# Substitutions in a nanobody against an Asp23/Gls24 family protein

The target is an Asp23/Gls24 family envelope stress response protein from *Microbispora*.

Target sequence: MSLPAERGTTTISERALTKIVERVVGEEEHVTEPPHVSASLSGMVAAVRCDVTIRYPSPVPRVADEIRERVRRRVRELTGVAVENVDIEVVGLVPEQRSGDERRRRPV

Starting nanobody (VHH), numbered sequentially along the chain: QVQLQESGGGLVQPGGSLRLSCAASGFTVGDSYLSWVRQAPGEGREWVSDIDDDIGLTFYADSVKGRFTIARDNVKNTLYLLMDSLKSDDTAVYYCARAKKGGFGPNLGLIEHWGQGTQVTVSS

Folding the sequences together gives this model.
């Protein structure tokens, strides 16, 4: 059994990691609502699941891949944590709103 | 009713300092994801900094990192932006903003409430 030396070490909580991942996912312009994020952290290694709502039409598989890569990179940069698994579930698609939708505004 | 009221802007020389305040009502600053966003003359809005809705994590745009500090005071229900080493490029209207739960700095489309803004002018 080997353990890192840890006197005076700095660690991150799962709560802080979750907040960082929420922020990083939300930076993606195609994300239209705050994501739901759950994370599990063991030492400096994490697994993350994100439920996201994405604007439609969008290249959903590509957006999801970009989110995964951003999460891995940014979490490592900000915290040193290696995110080995990022599961993205698209739980909603929100149509891009077009101007000129006035059907419900026509009084008289 | 959610309200955000910025103050503390003004005219300052390059290298100077200012503290902006954002008095909040209708919600608790400690439970909200809050941001500073600025708009220079003739430009779009630029995210500057935010603080998370829970544990106080802070984030900064590269253009202000090391010079600006975001802080909140839960007793006064007020958000601050401490600006040091100001440059002419920092001239802008500065807005306090509240994001939808979860906070999304550069994604300004997730901001739900804006203040009226306070002018900061950095001029020699």
């Amino acid at each position: 059994m080997s353990l890192p030396a840890e006197r005076g070490t700095t660690t991150i909580s799962e709560r802080a990691l979750t907040k960082i991942v929420e922020r990083v996912v939300g930076e993606e312009e195609h994300v239209t609502e705050p994501p739901h994020v759950s994370a599990s952290l063991s030492g400096m290694v994490a697994a993350v699941r994100c439920d996201v709502t994405i604007r439609y039409p969008s290249p959903v598989p590509r957006v999801a891949d970009e989110i995964r890569e951003r999460v891995r990179r940014r979490v490592r940069e900000l915290t040193g944590v290696a995110v080995e698994n990022v599961d993205i579930e698209v739980v909603g698609l929100v149509p891009e709103q077009r101007s000129g939708d006035e059907r419900r505004r026509r009084p008289v | 009713q959610v309200q955000l009221q910025e103050s503390g802007g003004g005219l300052v020389q390059p290298g100077g300092s200012l503290r902006l305040s954002c008095a909040a009502s209708g919600f608790t600053v400690g439970d909200s994801y809050l941001s500073w966003v600025r708009q220079a003359p003739g430009e779009g809005r630029e995210w500057v900094s935010d603080i998370d809705d829970d544990i106080g994590l802070t984030f900064y745009a590269d253009s202000v990192k090391g010079r600006f500090t975001i802080a909140r005071d839960n007793v006064k229900n007020t958000l601050y932006l401490l600006m040091d080493s100001l440059k002419s490029d920092d001239t802008a209207v500065y807005y306090c903003a509240r994001a939808k739960k979860g906070g999304f700095g550069p994604n300004l489309g997730l901001i739900e409430h804006w203040g009226q803004g306070t002018q900061v002018t950095v001029s020699s």

All structures and binding effects described here are computed predictions, and none has been measured.

## 1. G103Q+P106D

Computed binding goes down sharply with G103Q+P106D. In the parent's CDR3, Gly103 grazes target Arg23 and Pro106 rests against target Glu27. The mutant cannot be placed reliably on the target. An aspartate near Glu27 may be repelled, but the effects of the two substitutions cannot be separated.

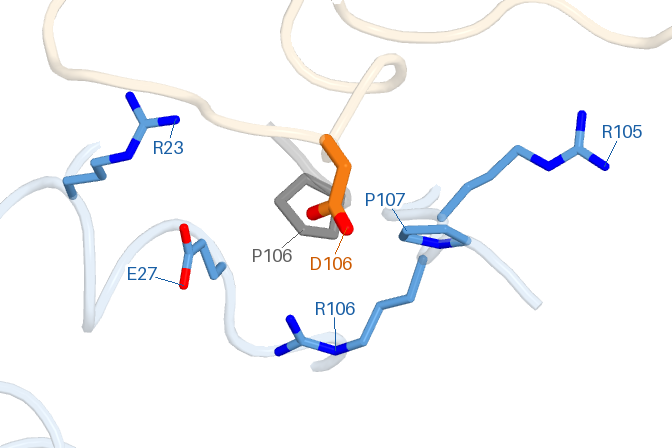
P106D, with the old side chain in gray, the new one in orange, and target residues including Arg23 and Glu27 in blue. These views use one predicted model apiece and draw its polar contacts as dashes; the discussion ignores those that don't recur across predictions.

## 2. K101P

K101P scores below the parent. Lys101 in CDR3 only brushes target Pro34, and the mutant's pose is uncertain. With so little contact to lose, the cost may come from proline restricting the loop's backbone.

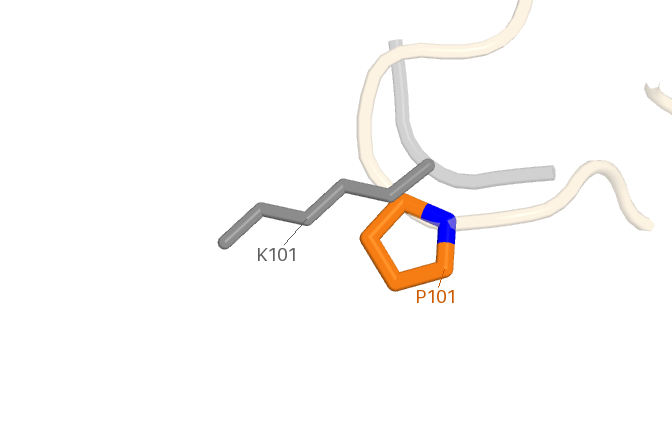
K101P, with no target residue near enough to draw.

## 3. G105I+L110K

With G105I+L110K, computed binding goes down. In CDR3, Gly105 lightly touches target Arg23, while Leu110 lies against target Thr32 and Glu33. No dependable pose emerges for the mutant. A branched side chain at 105 could strain the loop, or lysine could replace the leucine's packing poorly.

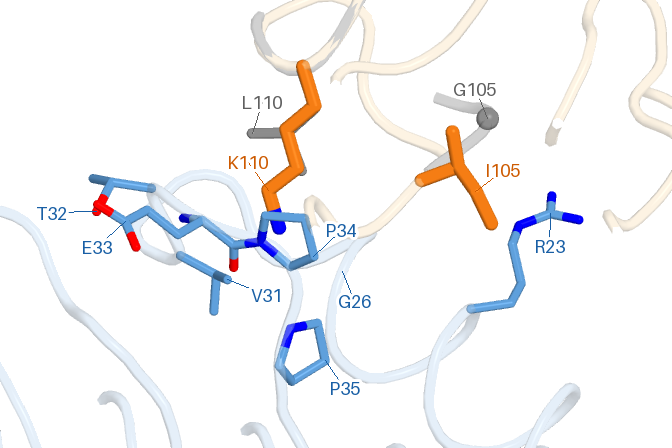
G105I+L110K laid onto the parent's pose, with target residues including Arg23, Thr32, Glu33 and Pro34.

## 4. G56D

G56D scores above the parent and is carried forward. Gly56 in CDR2 has no consistent target contact, and Asp56 only just reaches target Ser2. The nanobody shifts position, and its Ile55 stops packing against target Arg15. These contacts do not explain the gain.

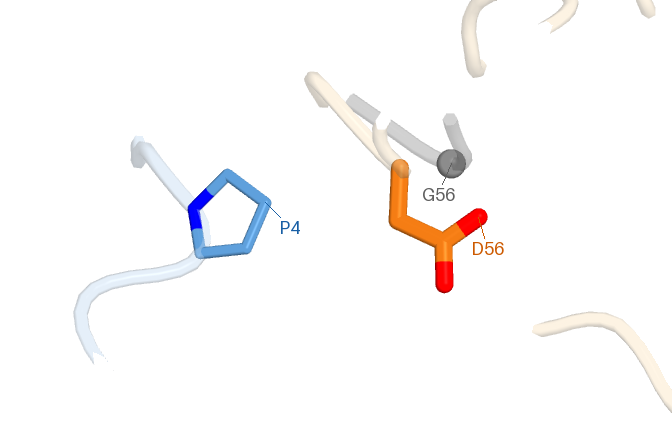
G56D, shown with target Pro4.

## 5. N107G

N107G scores far below the parent. Asn107 in CDR3 hydrogen-bonds to the target backbone at Gly26, Glu28 and Val31 and leans on Glu27. Glycine keeps none of this, and binder Leu110 also loses its packing against target Thr32. The asparagine's amide probably anchors CDR3 where the target helix ends and leaves backbone groups free to pair.

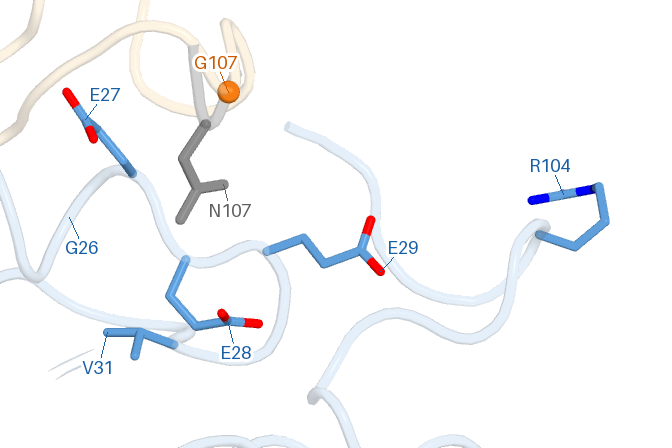
N107G, with target residues including Gly26, Glu27, Glu28 and Val31.

## 6. D52W

Computed binding goes down with D52W. Asp52 in CDR2 makes only glancing contact with target Lys19, whereas tryptophan covers Lys19, Glu22 and Arg23. The pose moves, and binder Phe104 gains packing against target Gly26 and Pro35. The added contact may fail to repay the loss of a negative charge beside basic residues.

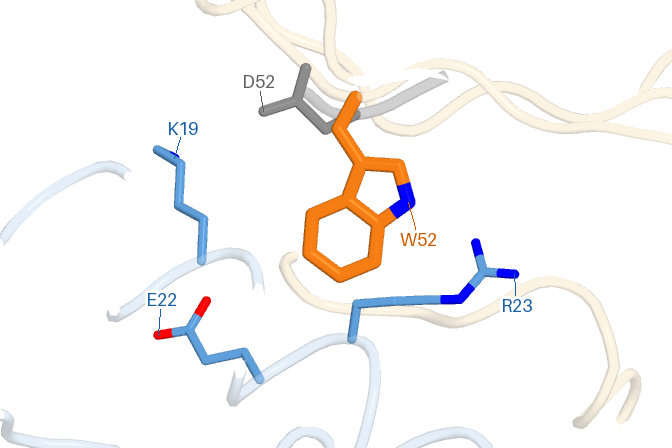
D52W, with target Lys19, Glu22 and Arg23.

## 7. L110F

Computed binding goes up with L110F, and this mutant becomes the parent. Leucine contacts target Gly26, Thr32 and Glu33, while phenylalanine contacts Gly26, Glu33 and Pro34. A flat ring plausibly fits well against glycine and proline.

Elsewhere, binder Asp52 and Phe104 now pack against target Lys19, with Asp52 also forming a salt bridge to it. Binder Asn107 gives up its packing against target Glu27 and its hydrogen bond to the Glu28 backbone. The gain may therefore reflect a wider adjustment.

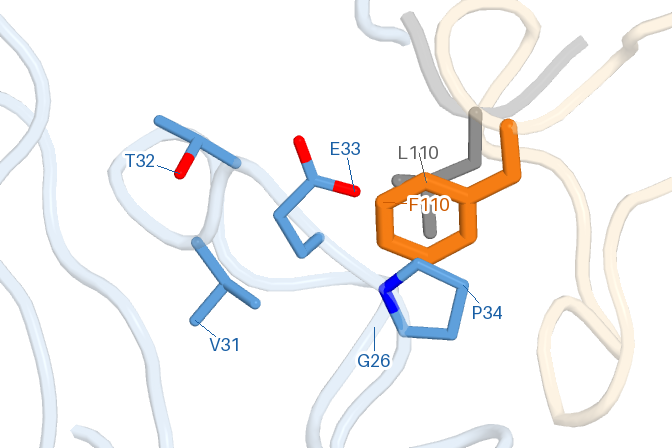
L110F, with target Gly26, Val31, Thr32, Glu33 and Pro34.

## 8. G109N+F110L

G109N+F110L scores far below the parent. Gly109 in CDR3 has no regular partner, and asparagine merely skims target Glu29 and Arg55. Leu110 keeps target Glu33 and Pro34 but loses Gly26, and binder Phe104 comes away from target Lys19. Undoing L110F probably accounts for some of the drop, though Asn109 may add a cost of its own.

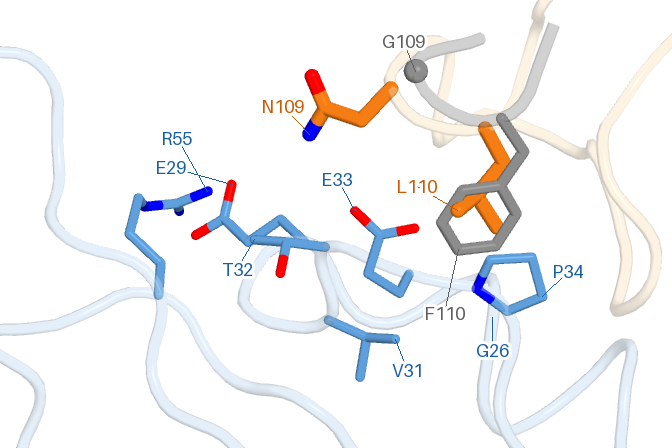
G109N+F110L, with target residues including Gly26, Glu29, Glu33, Pro34 and Arg55.

## 9. T58K+P106A

With T58K+P106A, computed binding goes up, and both substitutions are kept. Thr58 in CDR2 shares a backbone-to-backbone hydrogen bond with target Ser2, while Lys58 has no lasting contact. In CDR3, Pro106 sits against target Glu27, while Ala106 only grazes target Arg23.

Both sites thus lose contact, but binder Ile55 regains target Arg15 and binder Phe104 picks up target Glu22. The loops may settle better against the helix, although neither substitution can be credited alone.

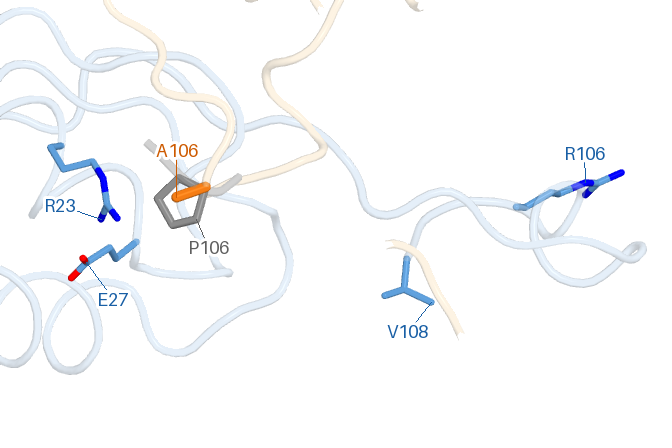
P106A, with target residues including Arg23 and Glu27.

## 10. L57W+G102N

Computed binding goes down steeply with L57W+G102N. Leu57 in CDR2 rests on target Lys19, and tryptophan rests on Ile20 instead. Gly102 in CDR3 lightly touches target Glu22, Pro34 and Pro35, while asparagine packs against Glu22.

The pose changes, bringing binder Phe104 onto target Gly26 and Glu27. Binder Tyr33 loses its hydrogen bonds to target Lys19 and Glu22, and binder Ile55 leaves target Arg15. Added bulk at either site may push the nanobody away from these contacts.

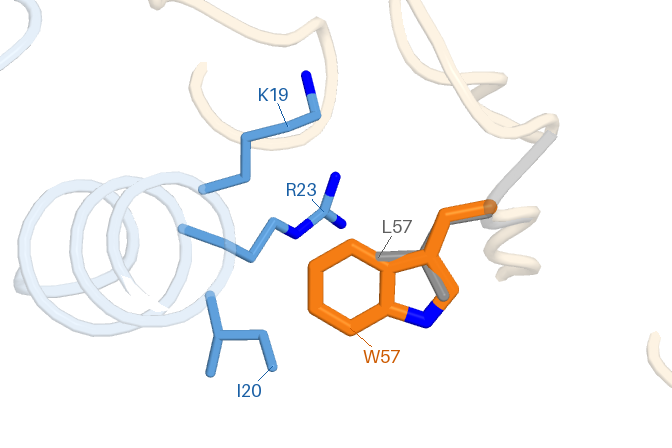
L57W, with the parent laid onto the mutant's pose and target Lys19, Ile20 and Arg23 drawn.

## 11. F59E

F59E scores about level with the parent, which is retained. Phe59 in CDR2 lies against target Arg23, and glutamate does the same. The ring appears dispensable, and placing an acid beside this arginine yields no modelled salt bridge.

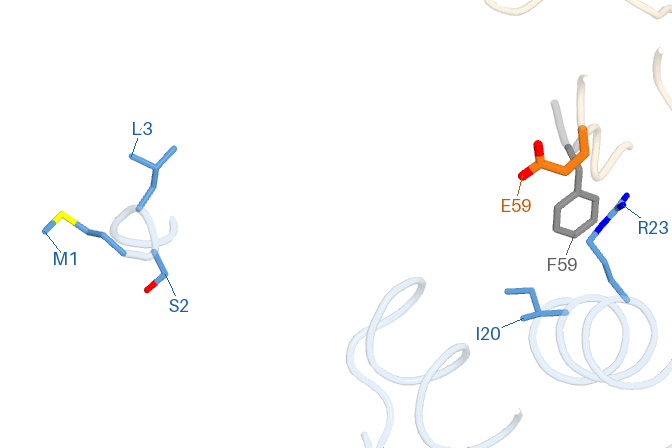
F59E, with target residues including Ile20 and Arg23.

## 12. F59S

F59S leaves computed binding essentially unchanged, so Phe59 stays. Serine still packs against target Arg23 and adds a hydrogen bond to it, while binder Phe104 loses its packing against target Lys19. These changes may cancel, or position 59 may simply contribute little, as F59E also suggests.

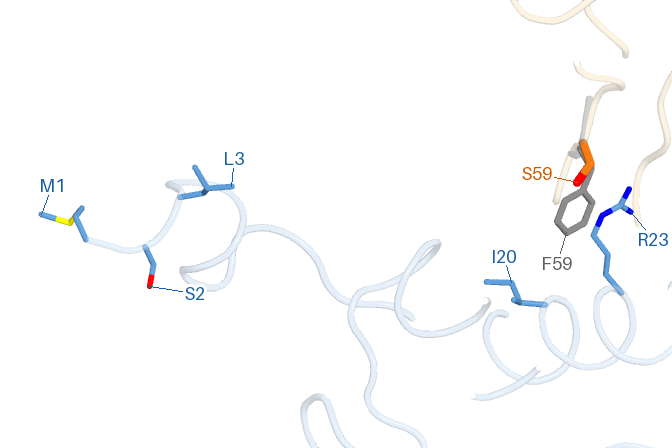
F59S, with target Met1, Ser2, Leu3, Ile20 and Arg23.

## 13. Y33I+D50E

Y33I+D50E scores far below the parent. Tyr33 in CDR1 hydrogen-bonds to target Lys19 and Glu22, whereas the shorter, nonpolar isoleucine makes no stable contact. In CDR2, Glu50 preserves the salt bridge that Asp50 makes with target Arg23. Binder Phe104 again loses target Lys19. The missing tyrosine is the likelier cause, but the longer acid could also contribute.

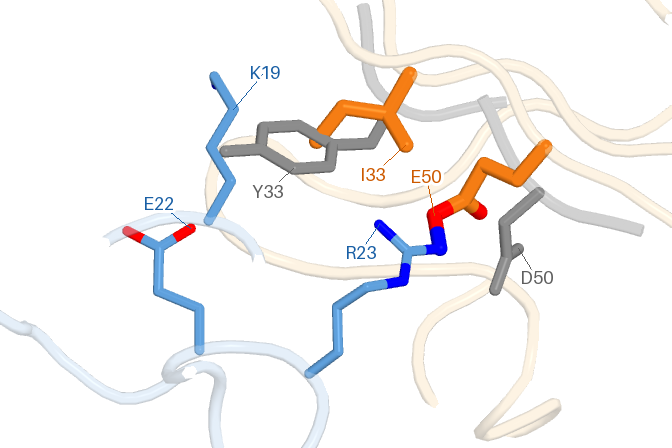
Y33I+D50E, with target Lys19, Glu22 and Arg23.

## 14. A106D

With A106D, computed binding goes down by a wide margin. Binder Ala106 brushes target Arg23, while aspartate finds no steady partner and the nanobody is displaced. So faint a lost contact hardly explains the drop. Repulsion from target Glu27, which the earlier proline touches, is a possible reason that also fits G103Q+P106D.

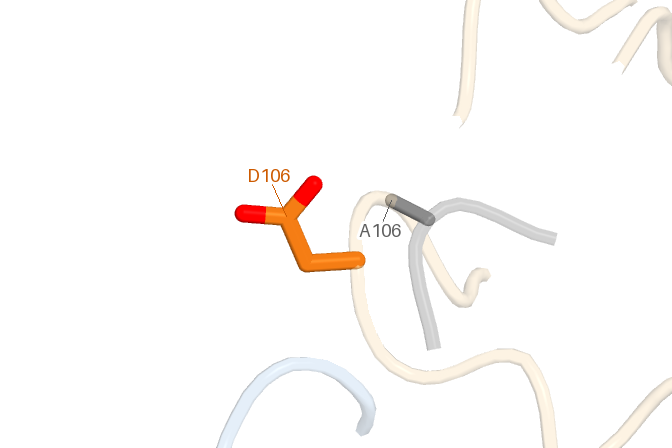
A106D, with the parent laid onto the mutant's pose and no target residue near enough to draw.

## 15. Y33K

Y33K scores far below the parent. The tyrosine's hydrogen bonds to target Lys19 and Glu22 give way to a positive charge close to the likewise positive Lys19. In the altered pose, binder Phe104 trades target Lys19 and Glu22 for Gly26 and Glu27, and binder Asp54 gains a salt bridge to Lys19. Both replacements of Tyr33 remove its hydrogen bonds, which suggests that these matter, and repulsion probably adds to the cost here.

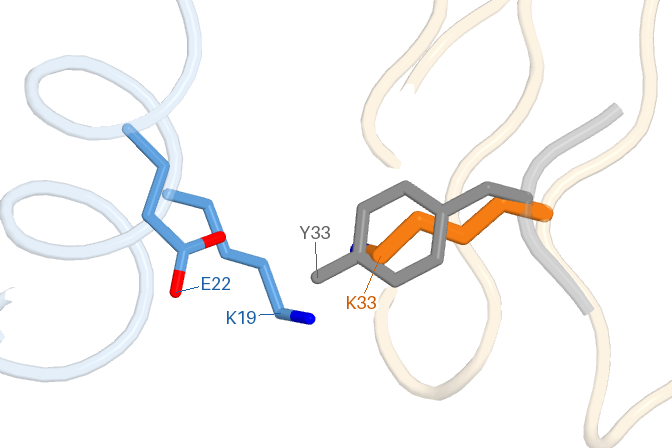
Y33K, with target Lys19 and Glu22.

## 16. F104K

Computed binding goes down sharply with F104K. Phe104 in CDR3 lies across target Lys19, Glu22 and Arg23, and the lysine mutant has no trustworthy pose. Although these target residues are charged, their hydrocarbon stems offer a surface for a ring. Lysine probably covers it poorly and brings a positive charge toward basic neighbours.

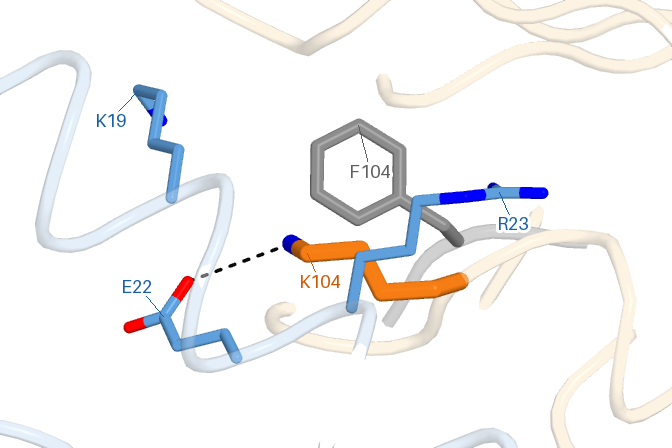
F104K, with target Lys19, Glu22 and Arg23.

## The final design and the target's preferences

The best design carries G56D+T58K+P106A+L110F. Its computed binding is far above that of the starting nanobody, and its interface is predicted with confidence.

Final sequence: QVQLQESGGGLVQPGGSLRLSCAASGFTVGDSYLSWVRQAPGEGREWVSDIDDDIDLKFYADSVKGRFTIARDNVKNTLYLLMDSLKSDDTAVYYCARAKKGGFGANLGFIEHWGQGTQVTVSS

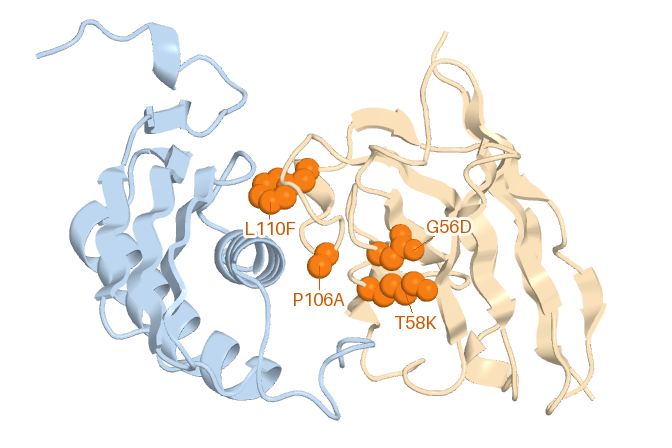
The whole final complex, with the target in pale blue, the binder in pale orange, and side chains that differ from the start as orange spheres.

The predictions favor a binder that meets the target's basic helix with acids and nonpolar packing. Binder Asp54 pairs with target Arg15, Asp52 and Asp53 with Lys19, and Asp50 with Arg23. Binder Trp47, Ile55 and Leu57 pack along the same helix, and binder Lys100 pairs with target Glu33 in the following loop. Most of these roles rest on the modelled structure alone.

The mutants point most clearly to a hydrogen-bonding tyrosine at binder position 33, phenylalanine rings at 104 and 110, and an asparagine at 107 to reach the target backbone. Asp56 and the combination of Lys58 and Ala106 are also favored despite little direct contact, while position 59 accepts phenylalanine, glutamate or serine.

The predictions argue against lysine at binder positions 33 and 104, aspartate at 106, proline at 101, glycine at 107 and tryptophan at 52, and against enlarging 57 and 102 together.